# Nanobody replacements against an archaeal polymerase nucleotidyl transferase domain-containing protein

Target, an archaeal polymerase nucleotidyl transferase domain-containing protein: MLRLMGRLWKVLANFRDRVLKDLGDRINAIVVYGSVARGEYRDDSDIDVLIVGSDKEIKSKVSEISYEIDYENNFETFITPVYYTREEIEHRVKVGSPFIYEVLKDGVVLYDDGTFKGIREKMLGARR

Starting nanobody binder, numbered sequentially along the chain: EVQLVESGGGLVQAGGSLRLSCVASGITFGNNLTAWYRQPPGNERDWVATIGIRVIEYADSVKGRFTVSRDNAKNTLYLQMNSLEPEDTATYYCWDLLYNIWGQGTLVTVSS

In silico complex, binder last:
């Protein structure tokens, strides 16, 4: 039986929808990065997801939702959220974090209120 | 007002070819991850193919026979289906990840 890459992206859409339902406008962006975003993942790969939000108090709820989704899928997925506030991600862009450039380069956007697009535009402007 | 509309389905003999189209309105496909699914009569909707910026993936059952592509100038997603088999009979749907929306589907019937 195929436990397919297509099912993977639907699971991630469900994760996004639940995060937005529970946390609403406190979420600025949700972006898949790493091997999954590059199409290089294996069955045992973590699904790396960056969440950008307005404050640190919701980090534990994001982690809880990722666990709930993985549980519902009998742990056939393993979603590993990384959470930054908008201020934290902007600082990491300013200091040239290799992690943030990887996400900007390869990331698959699940949600963006304009924050992620704005960060990418600042990076292009800095290059010019 | 966001809408996906599939077309190109029909009746085809086994071994034949068909090209499906999915036109988006109200959104631009651009770099969005998009996909084709199919629902055989009386069965669950199954994944067929996915296309994104760095991602092109196929279900094992269609690999080598189907090709997904996208024409951003026409805001259209395509599925080229070659060497069709009766088991490919299904309603085919396109799906956009970012907006989590589906089209209404286009029926493909492959006769023996």
């Amino acid at each position: 039986m195929l436990r397919l890459m297509g099912r993977l992206w639907k699971v991630l859409a469900n994760f996004r929808d639940r995060v937005l339902k529970d946390l609403g406008d406190r979420i600025n962006a949700i972006v898949v990065y790493g091997s999954v975003a590059r199409g290089e993942y294996r069955d045992d790969s973590d699904i790396d997801v960056l969440i950008v939000g307005s404050d640190k108090e919701i980090k534990s709820k994001v982690s809880e939702i990722s666990y709930e989704i993985d549980y519902e899928n009998n742990f056939e997925t393993f979603i590993t959220p990384v959470y930054y506030t908008r201020e934290e991600i902007e600082h990491r862009v300013k200091v040239g974090s290799p992690f943030i450039y990887e996400v900007l380069k390869d990331g698959v956007v699940l949600y963006d209120d304009g924050t992620f697009k704005g960060i990418r535009e600042k990076m292009l402007g800095a290059r010019r | 007002e966001v809408q996906l509309v599939e077309s190109g389905g029909g009746l085809v003999q086994a071994g034949g070819s068909l090209r499906l189209s999915c036109v988006a309105s109200g959104i631009t496909f651009g770099n969005n991850l998009t996909a084709w699914y199919r629902q055989p009569p009386g069965n669950e909707r199954d994944w067929v193919a996915t296309i994104g910026i760095r991602v092109i993936e196929y279900a094992d059952s269609v690999k080598g026979r189907f090709t997904v592509s996208r024409d951003n100038a026409k805001n259209t997603l395509y599925l080229q289906m070659n060497s069709l088999e009766p088991e490919d009979t299904a309603t085919y749907y396109c799906w956009d990840l970012l907006y989590n929306i589906w089209g209404q589907g286009t029926l493909v019937t492959v006769s023996s």

All structures and binding effects described here were computed, and none was measured.

## L97R

For the L97R candidate, the interface was predicted to be far weaker than in the starting design. The binder's Leu97, in CDR3, had packed against target Trp9 and Ala13 on a helix and Leu110 on a strand, while its backbone hydrogen-bonded to target Arg16. With arginine, no reliable pose emerged, perhaps because a long, charged side chain suited that nonpolar patch poorly.

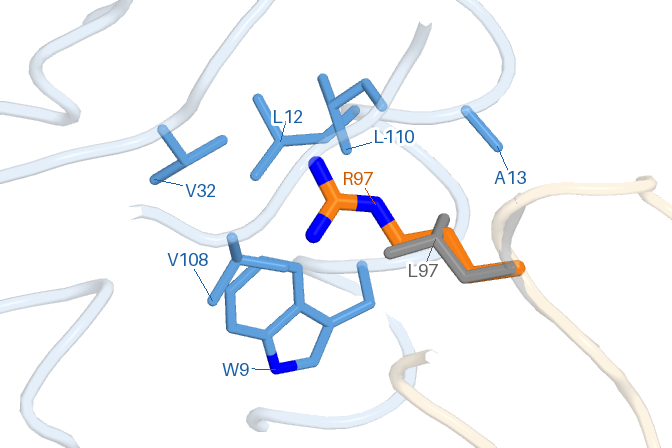
L97R overlaid on the earlier pose near target Trp9, Ala13 and Leu110, with the old side chain gray, the new one orange and target residues blue. Throughout, dashed lines are the polar contacts of just the one model drawn; the discussion ignores those that don't recur across predictions.

## I53R

When the binder underwent I53R, its complex was expected to form far less readily. Ile53, in CDR2, had made no consistent contact with the target, yet the arginine candidate could not be placed with confidence. The contacts did not explain the loss.

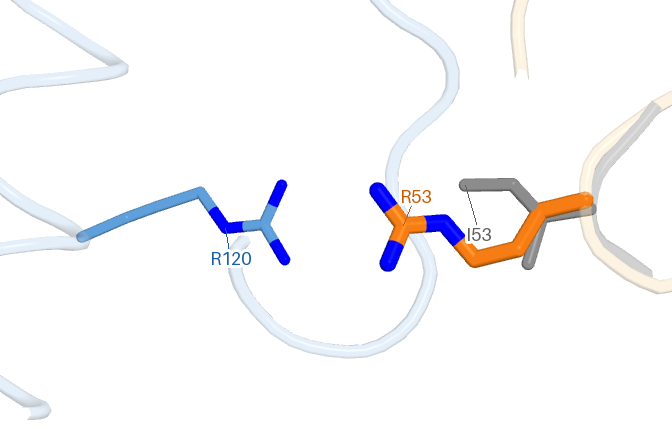
I53R overlaid on the earlier pose, with target Arg120.

## L97V

The computation for L97V gave much weaker binding. Valine kept the nonpolar character of Leu97 but yielded no dependable pose. Shorter and branched next to the backbone, it probably could not span target Trp9, Ala13 and Leu110 as leucine had.

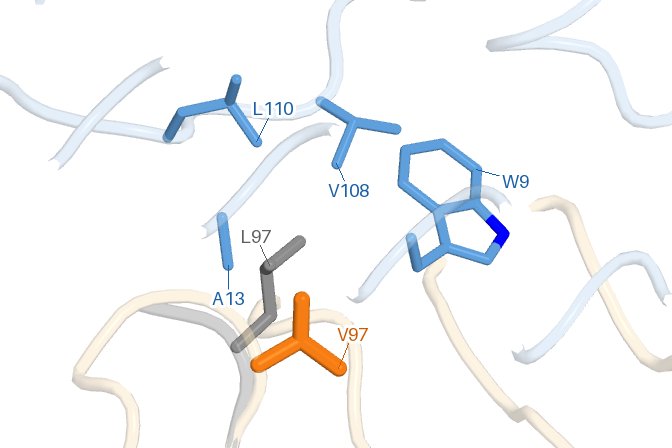
L97V overlaid on the earlier pose near target Trp9, Ala13 and Leu110.

## E57M

The E57M candidate was predicted to bind less avidly than the running best. Glu57, in CDR2, had rested against target Met5, and methionine left the pose uncertain. A greasier partner for Met5 brought no benefit, which suggested that the carboxylate was useful here.

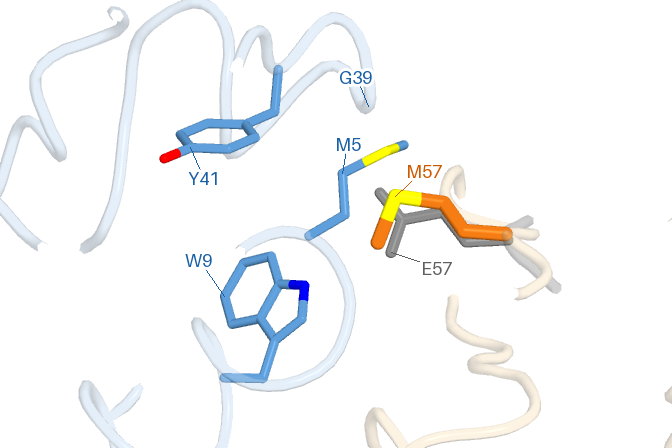
E57M with target Met5, Trp9, Gly39 and Tyr41.

## L98V

With L98V introduced, modelled binding weakened sharply. Leu98, in CDR3, had lain against Val109 and Leu110 of the target strand, with a backbone hydrogen bond to target Arg16. The valine candidate had no trustworthy pose, possibly because its shorter side chain covered less of the strand.

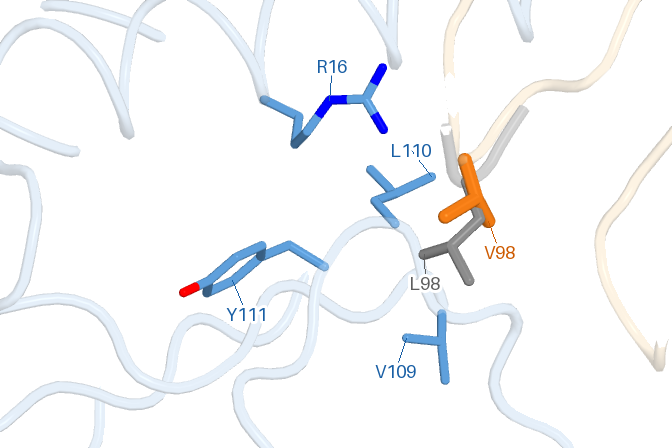
L98V with target Arg16, Val109, Leu110 and Tyr111.

## L97F

Carrying L97F, the binder was severely impaired in predicted binding relative to the running best. No convincing arrangement took the place of leucine's packing on target Trp9, Ala13 and Leu110. With both a larger and a smaller nonpolar residue disfavored, the site appeared to select for shape.

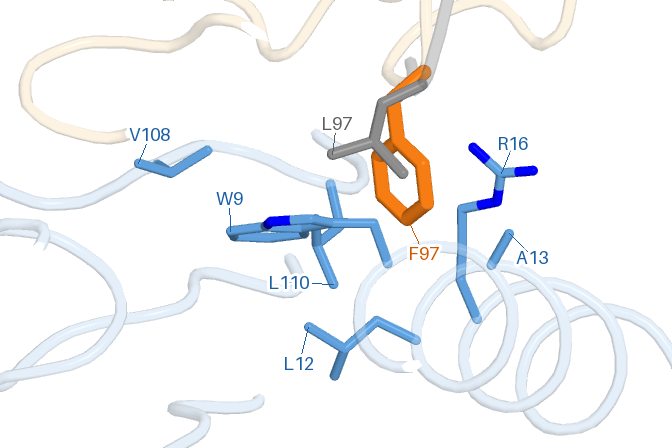
L97F with target Trp9, Ala13, Arg16 and Leu110.

## L97T

For the L97T candidate, the computed interface was much weaker, and its pose was unresolved. Threonine shared valine's short, branched shape and added a hydroxyl, so it was probably a poor substitute for leucine against target Trp9, Ala13 and Leu110.

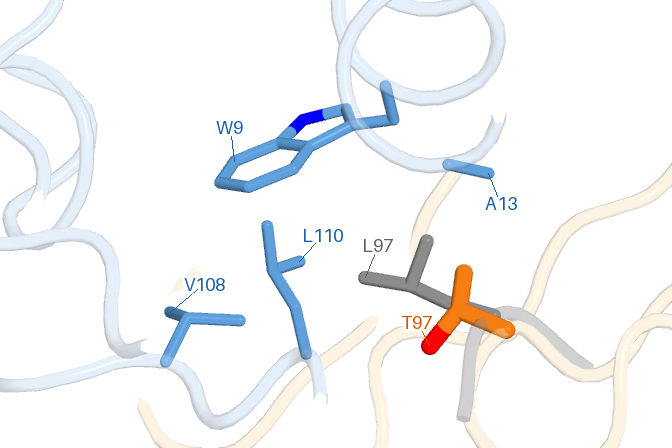
L97T overlaid on the earlier pose near target Trp9, Ala13 and Leu110.

## G52A

When the binder underwent G52A, its complex was expected to form more readily, and this candidate became the running best. Neither glycine nor alanine at this CDR2 position touched the target steadily, and framework Trp102 lost its packing on target Lys10. The contacts therefore did not account for the gain. Alanine restricts the backbone more than glycine does and may have steadied the loop.

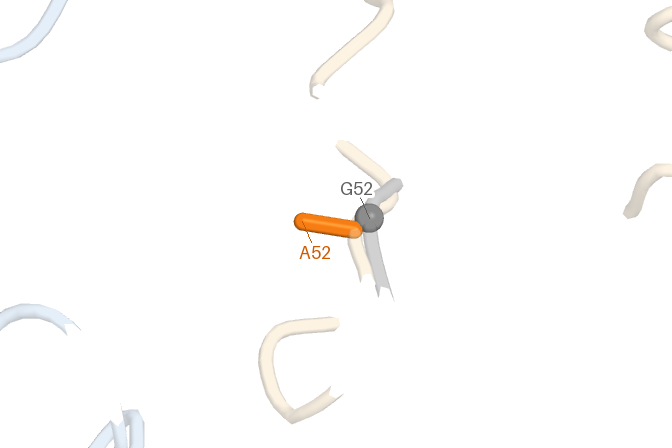
G52A, with no target residue close enough to be drawn.

## N100D

The computation for N100D gave tighter binding, so it joined G52A in the running best. In the preceding design, Asn100 of CDR3 had only grazed target Arg16 and Asp17. Aspartate formed a salt bridge with Arg16, although it also sat near the like charge of Asp17, and framework Tyr37 stopped packing on target Lys10. The new ion pair apparently outweighed both costs.

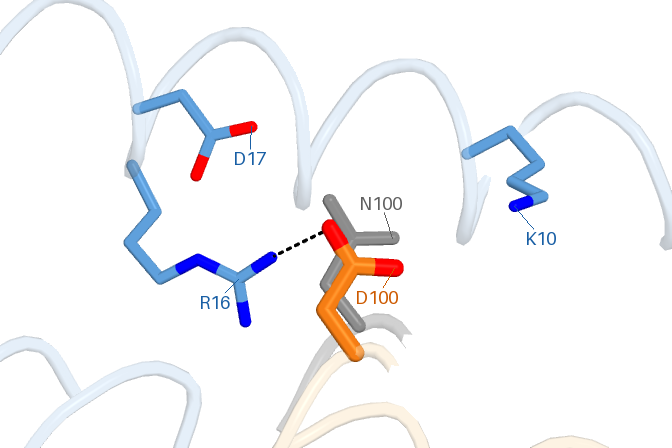
N100D with target Lys10, Arg16 and Asp17.

## A52G

The A52G candidate was predicted to bind far less avidly than the running best. Ala52 had only brushed target Val108, yet restoring glycine left no reliable pose, even with Asp100 present. So faint a contact hardly explained the drop, which was consistent with alanine supporting the shape of CDR2.

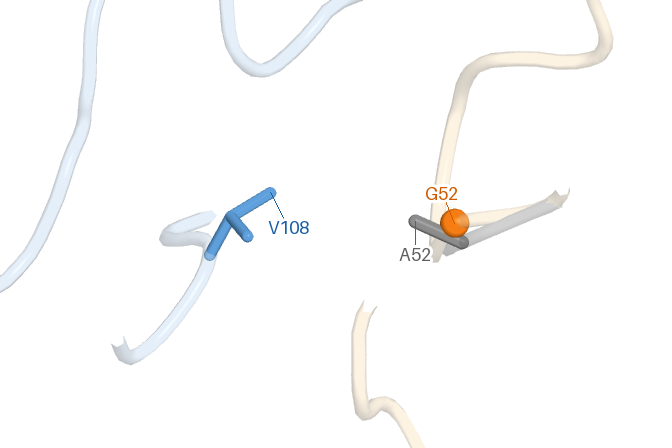
A52G overlaid on the earlier pose near target Val108.

## V55T

With V55T introduced, modelled binding weakened greatly. Val55, in CDR2, had skimmed the target from Val36 to Gly39, where a short helix runs into a loop. Threonine packed on target Arg38 and Gly39, but the binder's neighboring Arg54 lost its own packing on Arg38. That exchange, or a hydroxyl where a methyl had been, may have caused the loss.

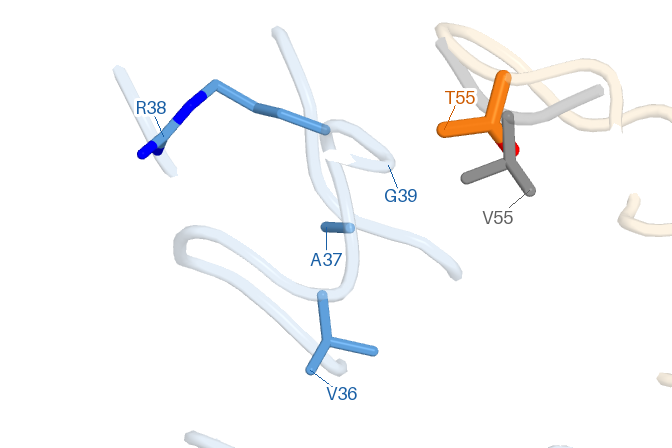
V55T with target Val36, Ala37, Arg38 and Gly39.

## L97A

Carrying L97A, the binder was heavily impaired in predicted binding and had no dependable pose. Alanine removed most of the side chain that had met target Trp9, Ala13 and Leu110. The backbone could in principle still bond to target Arg16, so leucine's packing seemed necessary to hold CDR3 in place.

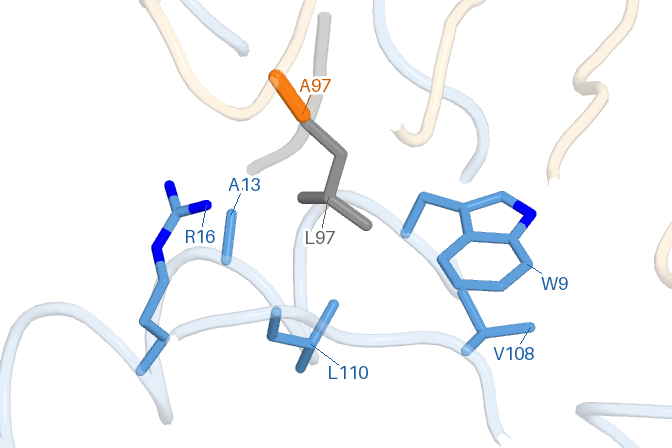
L97A with target Trp9, Ala13, Arg16 and Leu110.

## L33K

For the L33K candidate, the interface was predicted to be far weaker. Leu33, in CDR1, had packed against target Trp9 and Val108, and with lysine the binder could not be placed confidently. Lysine changed the shape and brought a charge to two nonpolar partners, either of which could have spoiled the fit.

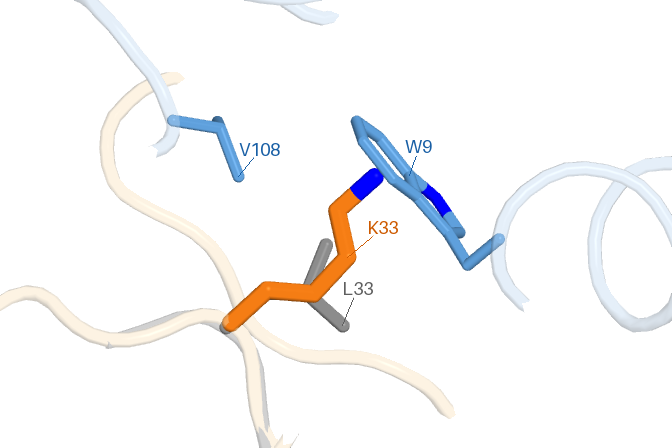
L33K overlaid on the earlier pose near target Trp9 and Val108.

## V55I

When the binder underwent V55I, its complex was expected to form more readily, and the replacement was carried forward with G52A/N100D. Where valine had made only glancing contact with target Val36 through Gly39, isoleucine packed on Ala37 and Gly39 and reached Trp9. Its extra carbon probably filled a gap. Together with the threonine result, this suggested a preference for nonpolar bulk.

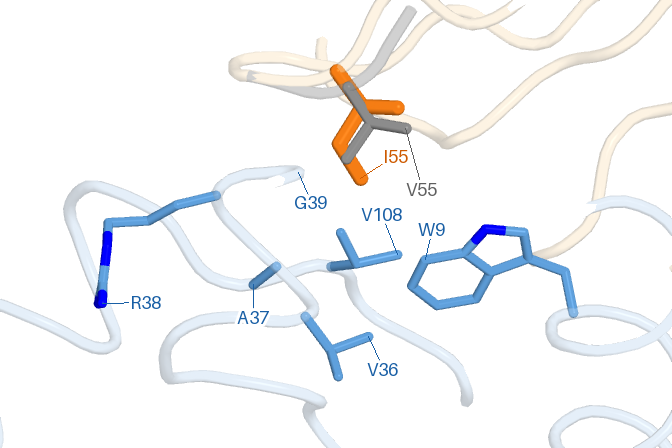
V55I with target Trp9, Ala37, Arg38 and Gly39.

## Y58I

The computation for Y58I gave essentially unaltered binding, and the running best kept its tyrosine. Tyr58, in CDR2, had no lasting contact with the target, and isoleucine only just reached target Met5. The position seemed too peripheral for this replacement to matter.

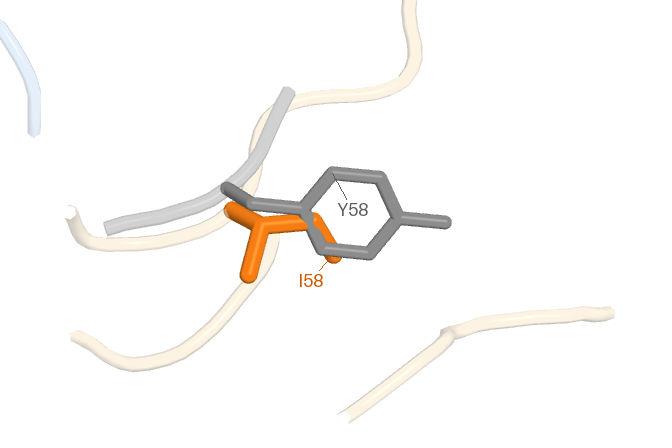
Y58I, with no target residue near enough to be drawn.

## L98M

The L98M candidate was predicted to bind much less avidly than the running best. By then, Leu98 packed on target Val109, Leu110 and Tyr111. Methionine kept the backbone hydrogen bond to target Arg16 and the contact with Val109, but traded Leu110 and Tyr111 for Asp112. Its unbranched chain apparently covered the strand less well than leucine's forked tip.

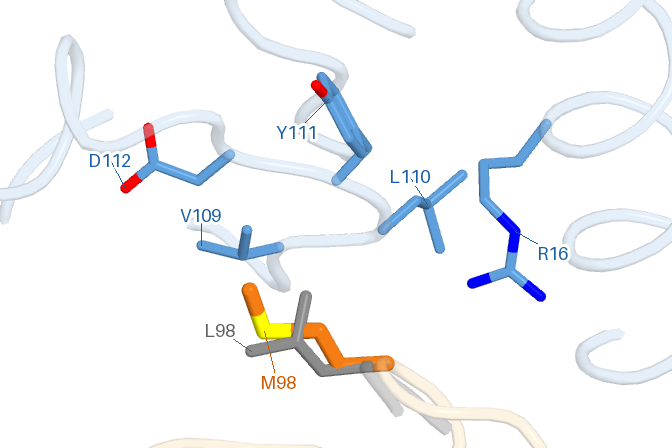
L98M with target Arg16, Val109, Leu110, Tyr111 and Asp112.

## L33I

With L33I introduced, modelled binding fell steeply, and no convincing pose remained. Isoleucine matched leucine in size and nonpolar character but branched closer to the backbone. As with lysine, the likely problem was the loss of leucine's particular fit against target Trp9 and Val108.

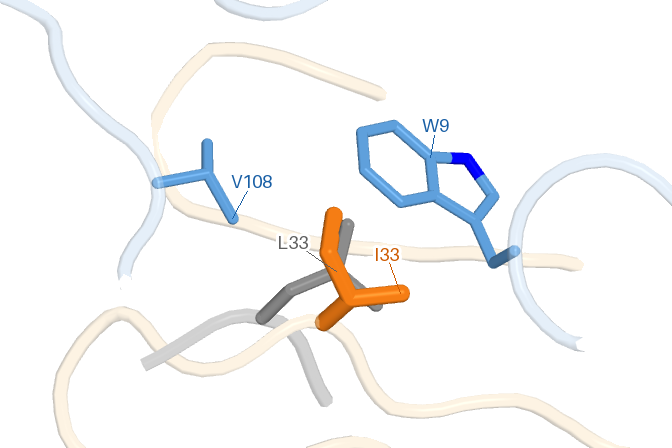
L33I with target Trp9 and Val108.

## L98R

Carrying L98R, the binder was greatly impaired in predicted binding relative to the running best, and its pose was uncertain. Arginine gave up the compact side chain that had covered target Val109, Leu110 and Tyr111. Its charge may also have been unwelcome near target Arg16, although the valine and methionine results showed that charge was not needed for a large predicted loss.

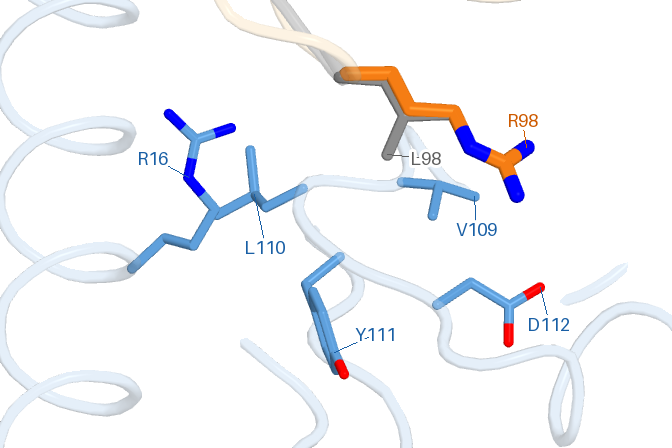
L98R overlaid on the earlier pose near target Arg16, Val109, Leu110 and Tyr111.

## The overall best design

The best design carried G52A/V55I/N100D. It was predicted to bind far better than the starting nanobody, and its interface was modelled with confidence.

Final sequence: EVQLVESGGGLVQAGGSLRLSCVASGITFGNNLTAWYRQPPGNERDWVATIAIRIIEYADSVKGRFTVSRDNAKNTLYLQMNSLEPEDTATYYCWDLLYDIWGQGTLVTVSS

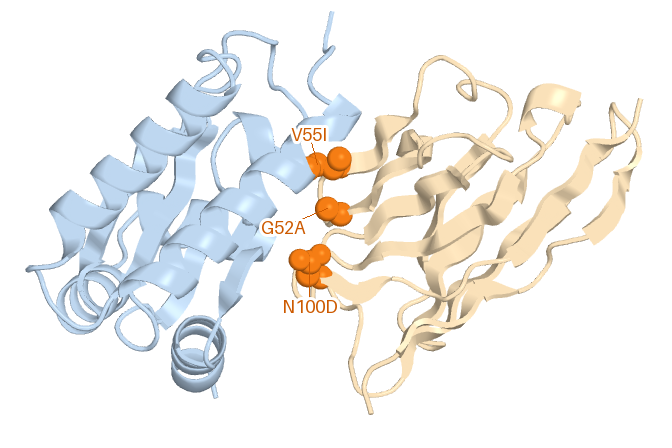
The whole final complex, with the target pale blue, the binder pale orange and the side chains that differ from the start as orange spheres.

## What the predictions favored against this target

The predictions favored close nonpolar packing around target Trp9 and the strand from Val108 to Tyr111. The binder's Leu33 met Trp9 and Val108, Leu97 met Trp9, Ala13 and Leu110, and Leu98 covered Val109 through Tyr111. Leucine was preferred to every alternative tried at these positions. Ile55 extended the packing to target Trp9, Ala37 and Gly39. The binder's Trp95 lay on target Trp9 and Lys10, and its Trp47 on Met5 and Gly6, though neither tryptophan was varied.

Polar contacts bordered this core. Target Arg16 hydrogen-bonded to the backbone of binder residues 97 and 98, and its salt bridge favored aspartate over asparagine at position 100. The binder's Glu57 hydrogen-bonded to target Tyr41 in the final model, while the untested Arg54 paired with target Asp106 despite the nearby Lys105. Within CDR2, alanine was favored at position 52, probably for loop shape, and position 58 tolerated isoleucine.

The predictions argued against adding charge to the nonpolar core, and against glycine at 52, arginine at 53, threonine at 55 and methionine at 57. They also disfavored seemingly conservative replacements of the core leucines, where shape appeared to matter as much as hydrophobicity.